Scientist: How can a small helical binder cover exposed hydrophobic side chains while accommodating the lysines and arginine beside them? That is the problem at this site on the Coenzyme Q-binding protein COQ10 START domain-containing protein from Alphaproteobacteria.

The target is: MSAEHVERMRLRYRPDDLFELVSDVRRYPDFIKPITAMRITQDDVRDGVGELVAEARIRFKFVREGFTTRVTLDKSARTIDVTYLSGPFHDLANHWRFHELEDGSTLVDFWIRYGFKNPVLQMLLDGNRSRAIRYLISAFEDEAANRYQQVGAQEFDLGPALAALPEPSGASA

The starting 71-residue minibinder is: LSERERERARKALEAYKKTHAHLPEVKAEYIRMGIDEDEDEEVYYDMLRLMERKLPELQRKIEALKRLLGQ

Predicted complex (target, then binder):
Amino acid sequence: MSAEHVERMRLRYRPDDLFELVSDVRRYPDFIKPITAMRITQDDVRDGVGELVAEARIRFKFVREGFTTRVTLDKSARTIDVTYLSGPFHDLANHWRFHELEDGSTLVDFWIRYGFKNPVLQMLLDGNRSRAIRYLISAFEDEAANRYQQVGAQEFDLGPALAALPEPSGASA
Amino acid sequence: LSERERERARKALEAYKKTHAHLPEVKAEYIRMGIDEDEDEEVYYDMLRLMERKLPELQRKIEALKRLLGQ
Repeated sequence: MSAEHVERMRLRYRPDDLFELVSDVRRYPDFIKPITAMRITQDDVRDGVGELVAEARIRFKFVREGFTTRVTLDKSARTIDVTYLSGPFHDLANHWRFHELEDGSTLVDFWIRYGFKNPVLQMLLDGNRSRAIRYLISAFEDEAANRYQQVGAQEFDLGPALAALPEPSGASA
Repeated sequence: LSERERERARKALEAYKKTHAHLPEVKAEYIRMGIDEDEDEEVYYDMLRLMERKLPELQRKIEALKRLLGQ
């Protein structure tokens, strides 16, 4: 009863900048509207490497949920891995990868698996998955424009870079 | 049916029954809340149409699983 989604898209920002942006979970309520609060209850991150525990509050129409995750950061690998600790899910995992392109811009490689305990919530999100993910990525891109300078060419052929990547995590043995 | 397949079917049936039973209340609450001032009207009505389509779909899935399980 879990759903899975992969999104791969180019953003015209440096990989290190996007890693910093996405790892800055304390600021999510400032620019991701459904996230109304974020509390860090454990922070063992040193120089962009380590784990933190984040408690998020979500409000969207009739949905009012709180959930807690463990976020594992590795700045040198440019990876963010999120695992579930508690909340409205029976299954939640997410990861981000930031692949540098030849022009200095980033191929963002996003994956999420989610299963709500409440099957109505599962059904509603499954029916709106693409819209929800596009909103999330757009919110990060808008915030990147506030924080960083754009890099890379206006036009870029993603074909070779996409072909070099393995299939999403759902293909693992 | 293998025992593993039967167990998966039972879990799916339980989930569909819960969704089908709760969806009318969720839809009613969604209508009661209405469109927020800064909300896209098309998104609001798209959500209502989704809920309306899902009710008969869930009923058909429940009936199919009941037949598969001999219930």

Colleague: All structures and binding effects here come from computation, not measurement. The starting design has no reliable bound position.

Scientist: What does Lys18→Ala/His22→Asn/Val43→Phe do in the binder?

Colleague: It gives a predicted gain and becomes the current lead. Phe43, on helix 2, rests against target Phe60, Asn128 and Arg131, while Ala18 and Asn22, on helix 1, graze target Pro119 and Val120, respectively. The broad ring plausibly supplies an anchor, though its contribution isn't isolated.

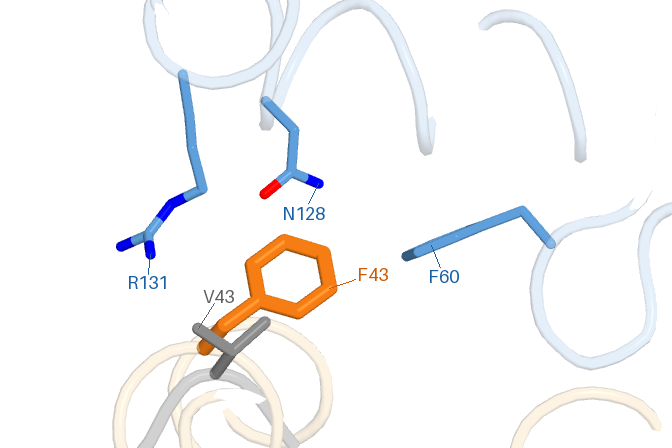
Val43→Phe is shown near target Phe60, Asn128 and Arg131, with the old side chain gray, the new one orange and target residues blue. Dashes in these pictures mark polar contacts in a single prediction; the description keeps to bonds found in a majority of the models.

Scientist: Building on that, what about Ala18→Leu/Asp38→Asn/Asp46→Phe/Leu50→Ile?

Colleague: Predicted binding is far weaker, with no dependable complex. In the current lead, Asp38 and Asp46 form salt bridges with target Lys33 and Arg131, and Leu50 lies against target Leu124 and Gly127. Removing both charges probably hurts.

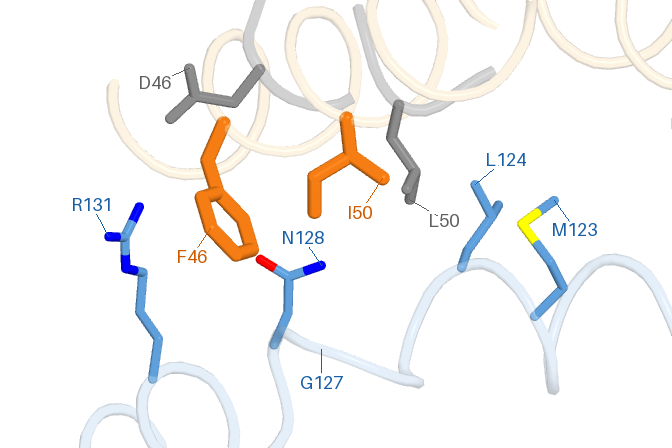
Leu50→Ile/Asp46→Phe is shown near target Leu124, Gly127 and Arg131.

Scientist: And Ala18→Phe/Val26→Ile/Lys54→Phe?

Colleague: That is predicted to be deleterious, and the binder's placement becomes uncertain. Val26 normally meets target Phe62 and Val120, and Lys54 meets target Met123. All three replacements add hydrophobic bulk, which may not fit here.

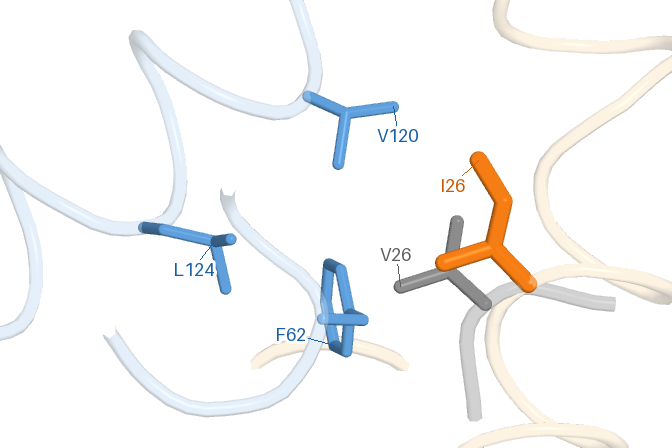
Val26→Ile appears beside target Phe62, Val120 and Leu124.

Scientist: How does Val26→Glu/Met33→Ile/Phe43→Arg fare?

Colleague: It is a large predicted loss, without a settled pose. Glu26 would bring charge to a hydrophobic contact, and Arg43 would face the like-charged target Arg131. Binder Met33's packing against target Lys61 and Phe62 may also suffer.

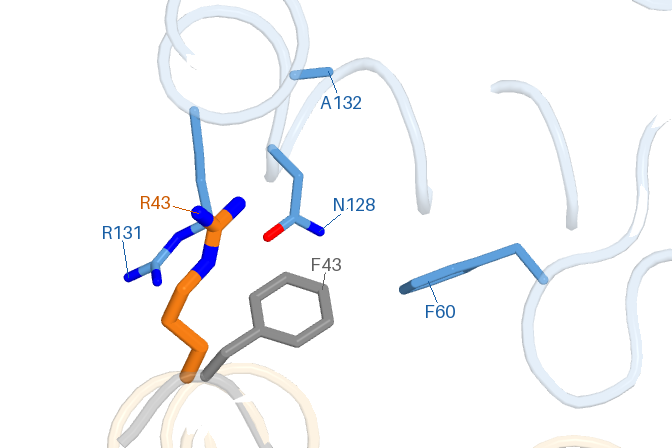
Phe43→Arg is overlaid on the earlier pose near target Phe60, Asn128 and Arg131.

Scientist: What about Asn22→Asp/Leu50→Val/Lys54→Asn?

Colleague: This candidate is less likely to bind, by the model, and has no clear docking position. The shorter Val50 and Asn54 might fail to reach the target helix carrying Met123, Leu124 and Gly127.

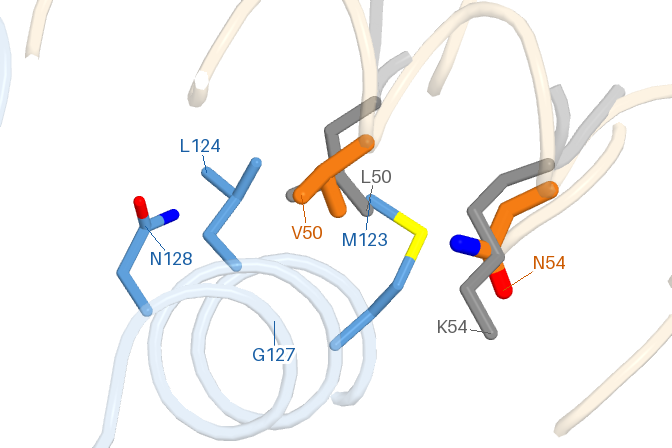
Leu50→Val/Lys54→Asn is drawn with target Met123, Leu124 and Gly127.

Scientist: And Leu23→Met/Ile35→Arg/Asp36→Gly?

Colleague: It is predicted to bind far more weakly, and no trustworthy arrangement emerges. In the current lead, Leu23 touches target Met123, while in the loop Ile35 brushes target Lys61 and Asp36 pairs with its charge. Adding a positive charge while removing a negative one could make that loop repel the lysine.

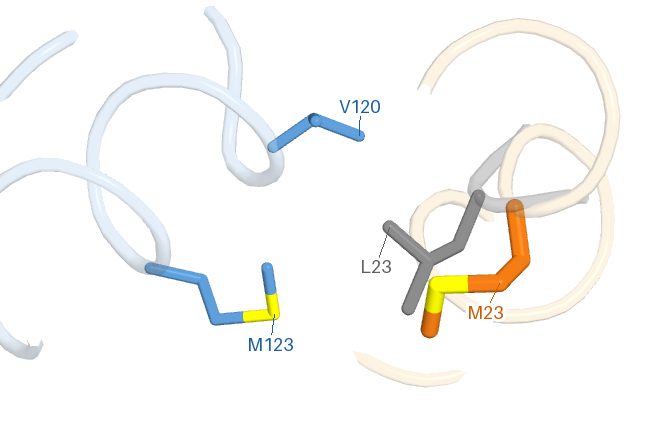
Leu23→Met is overlaid on the earlier pose beside target Val120 and Met123.

Scientist: What happens with Asp38→Glu/Glu39→Asp/Phe43→Asp/Leu50→His?

Colleague: There is a large predicted loss, leaving the interface undefined. The loop replacements keep their charges but alter their reach toward target Lys33 and Lys61. Meanwhile, two hydrophobic contacts on helix 2 turn polar, and polar groups are costly to bury without partners.

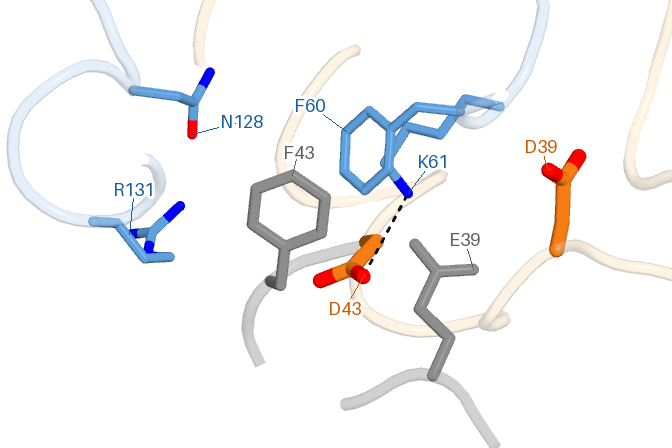
Phe43→Asp/Glu39→Asp appears with target Phe60, Lys61 and Arg131.

Scientist: How about Pro24→Ala/Tyr30→His/Glu42→Gln/Arg49→Ala?

Colleague: Predicted binding is far stronger, making this the current lead. Tyr30 presses against target Lys61 and Phe62, whereas His30 only skims them, and the other three positions make no lasting contact before or after. Binder Asn22 and Leu23 now lean on target Val120, but Thr19 leaves it, Leu23 leaves target Met123, and Asp36 loses its salt bridge. These contacts don't explain so large a gain. Removing a proline may steady helix 1.

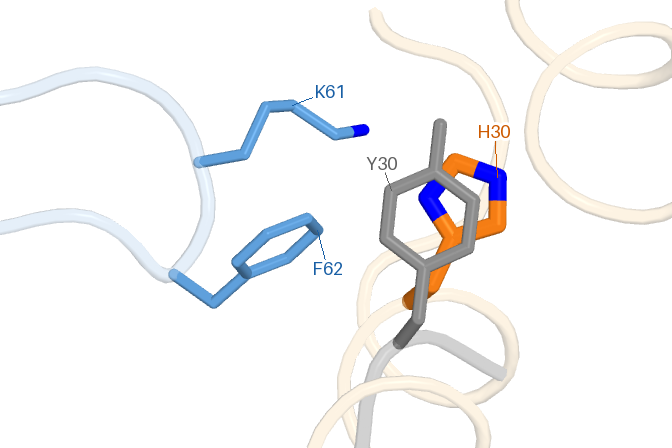
Tyr30→His is shown beside target Lys61 and Phe62.

Scientist: From there, what does Asp36→Tyr/Asp46→Gln/Lys54→Leu do?

Colleague: It is predicted to bind more weakly. Position 36 still lacks a steady partner, and Leu54 keeps the contact with target Met123. However, Gln46 offers target Arg131 a hydrogen bond in place of a salt bridge, and binder Glu39 loses packing against target Lys61. A looser hold on those basic residues may be the cost.

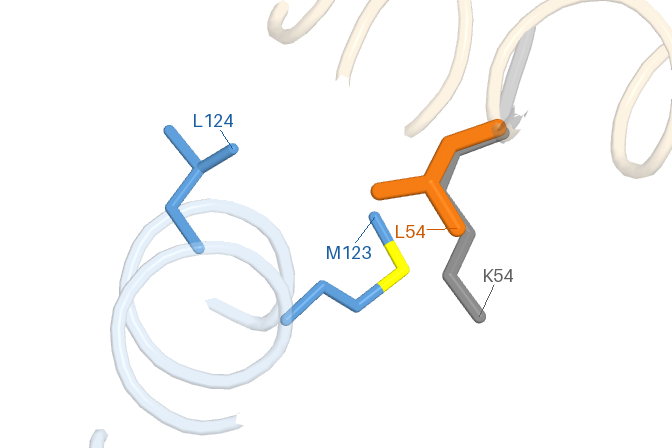
Lys54→Leu is drawn near target Met123 and Leu124.

Scientist: And Leu23→Pro/Glu39→Ile/Phe43→Glu?

Colleague: That is predicted to be strongly deleterious, with no reliable placement. Proline could distort helix 1 where it meets target Val120, Ile39 cannot form a salt bridge with target Lys61, and Glu43 gives up the ring facing target Phe60.

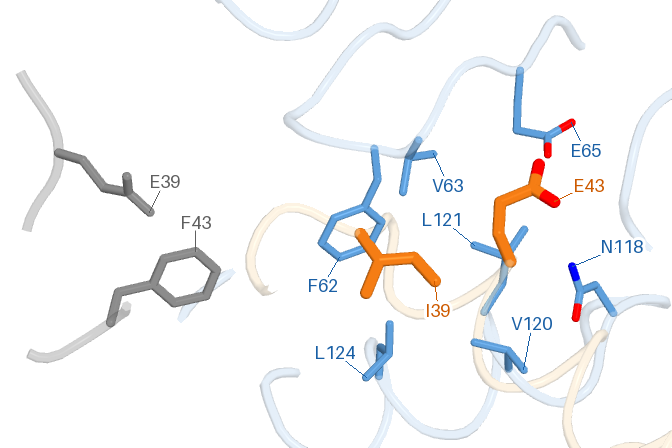
Phe43→Glu/Glu39→Ile is overlaid on the earlier pose, with target residues including Phe62, Val120 and Leu124.

Scientist: What about Thr19→Ser/Met47→Arg/Lys54→Phe?

Colleague: By the model, it is much less likely to bind, and its pose is unresolved. The original side chains contact target Pro119, Leu124 and Met123, respectively. Serine drops a methyl group, and arginine would put charge against a leucine, so either could undermine packing.

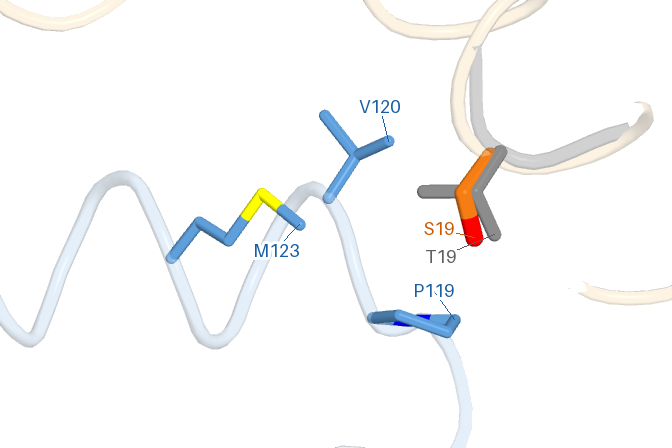
Thr19→Ser is overlaid on the earlier pose near target Pro119, Val120 and Met123.

Scientist: How does Glu29→Ser/Phe43→Leu/Lys54→Met compare?

Colleague: It brings a predicted loss. Position 29 still grazes target Phe62, and Leu43 still meets target Phe60 and Arg131. But Met54 has no steady hold on target Met123, and binder Met47 loses target Leu124, suggesting that helix 2 sits less snugly.

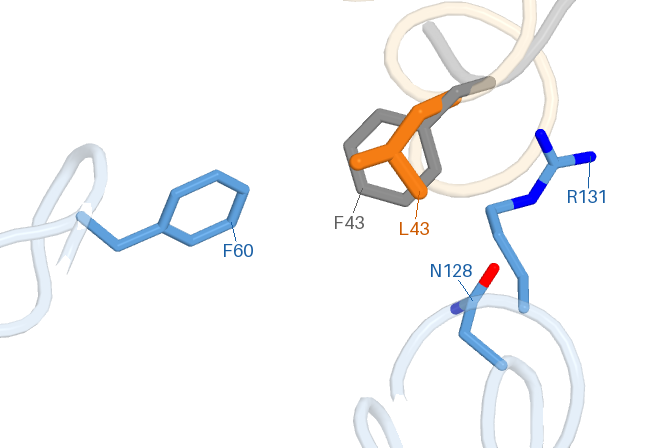
Phe43→Leu appears beside target Phe60, Asn128 and Arg131.

Scientist: And Thr19→Phe/Asn22→Val/Val26→Trp/Phe43→Asn?

Colleague: Predicted binding is much weaker, without a credible complex. The helix 1 positions face target Pro119, Val120 and Phe62, where two large rings may crowd the interface. Asn43 also removes the aromatic contact on helix 2.

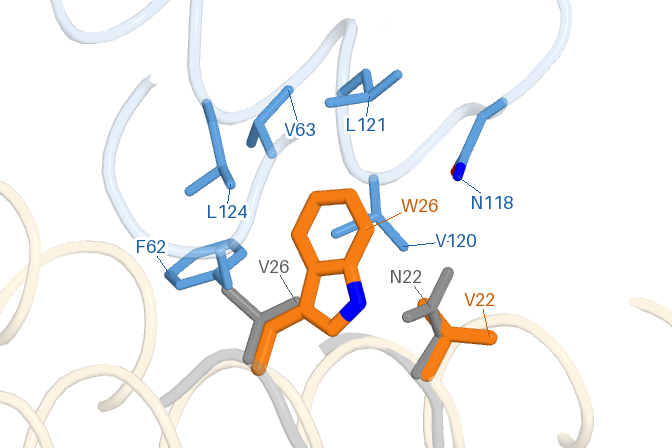
Val26→Trp/Asn22→Val is drawn with target Phe62, Asn118 and Val120.

Scientist: What comes of Met33→Tyr/Asp36→Gly/Pro56→Val?

Colleague: This candidate is predicted to bind more tightly and becomes the current lead. Binder Tyr33 covers target Lys61 and Phe62, where methionine reaches only the lysine. Gly36 now brushes that lysine, and position 56 stays out of steady contact. Binder His30 also gains a hydrogen bond to target Lys61, and Glu29 settles against target Phe62. The wider ring, a more flexible loop and removal of a helix 2 proline could each contribute.

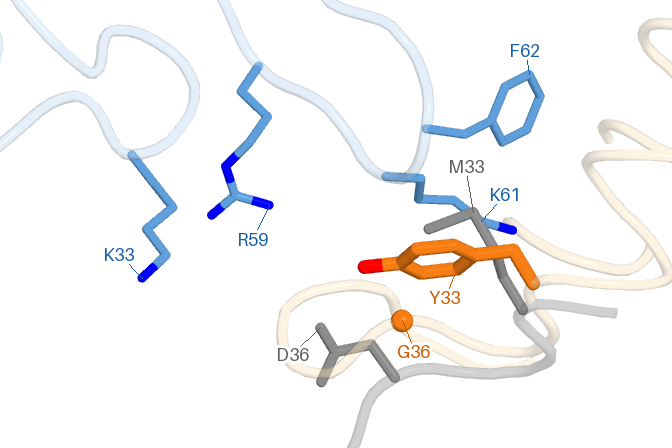
Met33→Tyr/Asp36→Gly is shown near target Lys33, Arg59, Lys61 and Phe62.

Scientist: On that background, what about His30→Tyr/Tyr33→Met/Gly36→Asp/Phe43→Val?

Colleague: The combination is predicted to be deleterious. Asp36 regains its salt bridge with target Lys61, and binder Met51 reaches target Phe62. However, binder positions 29 and 33 lose packing on that ring, Val43 misses target Phe60, and the hydrogen bonds from positions 22 and 30 to target Asn118 and Lys61 disappear. Those losses apparently outweigh the additions.

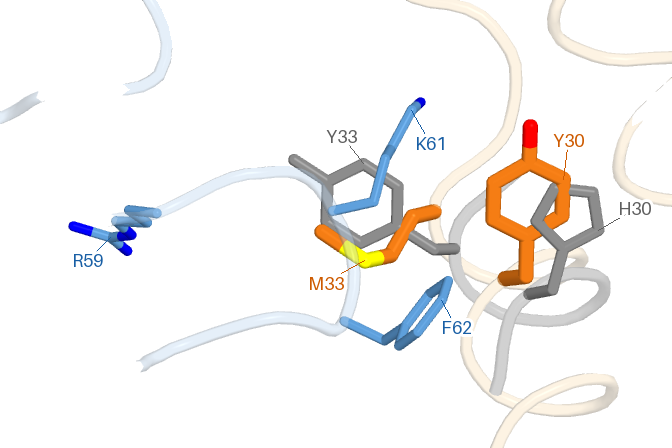
His30→Tyr/Tyr33→Met appears with target Arg59, Lys61 and Phe62.

Scientist: And Asn22→His/His30→Tyr/Tyr33→Glu/Leu50→Asn?

Colleague: The predicted loss is large, and no bound geometry is convincing. It replaces both of those hydrogen-bonding side chains, removes the ring at binder position 33, and offers target Leu124 a polar amide in place of leucine. Any of these could matter.

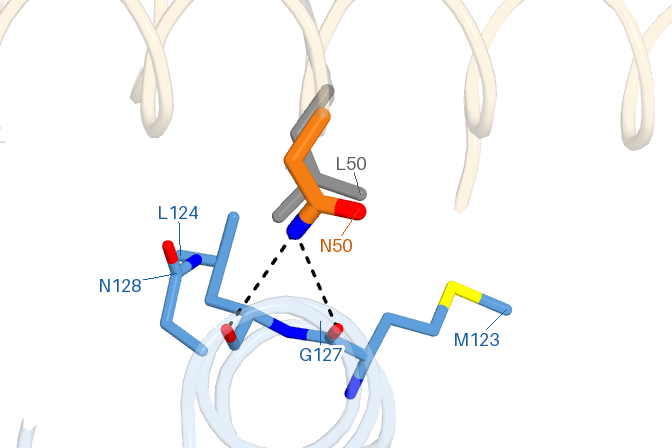
Leu50→Asn is drawn beside target Met123, Leu124 and Gly127.

Scientist: Which design is best overall?

Colleague: The one carrying Lys18→Ala/His22→Asn/Val43→Phe, then Pro24→Ala/Tyr30→His/Glu42→Gln/Arg49→Ala, then Met33→Tyr/Asp36→Gly/Pro56→Val. Its predicted binding is far stronger than the starting design's, and its interface is modelled with confidence.

Its sequence is: LSERERERARKALEAYKATHANLAEVKAEHIRYGIGEDEDEQFYYDMLALMERKLVELQRKIEALKRLLGQ

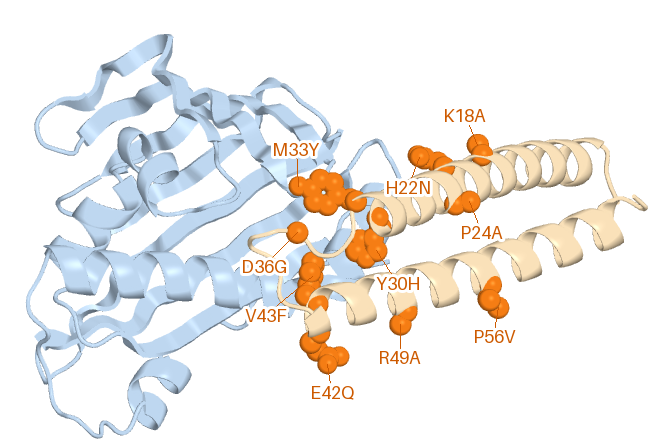
The final complex shows the target in pale blue and the binder in pale orange, with side chains that differ from the start as orange spheres.

Scientist: So what does this target want from a binder?

Colleague: The predictions favor fitted hydrophobic packing bordered by acids, though the replacements come in groups, so individual preferences are inferences. On helix 2, that means aromatic Phe43 against target Phe60 and Arg131, nonpolar Met47, Leu50 and Met51 around target Leu124, and the aliphatic portions of Lys54 and Leu58 against target Met123.

On helix 1, they favor modestly sized Thr19, Leu23 and Val26 over target Pro119 and Val120, Asn22 hydrogen-bonding to target Asn118, and the His30 and Tyr33 rings at target Lys61 and Phe62. The binder's acidic Asp38, Glu39 and Asp46 pair with target Lys33, Lys61 and Arg131, respectively.

They disfavor neutralizing those acids, putting polar or charged groups at binder positions 43, 47 or 50, enlarging Val26, replacing Lys54, or introducing proline into a contact helix.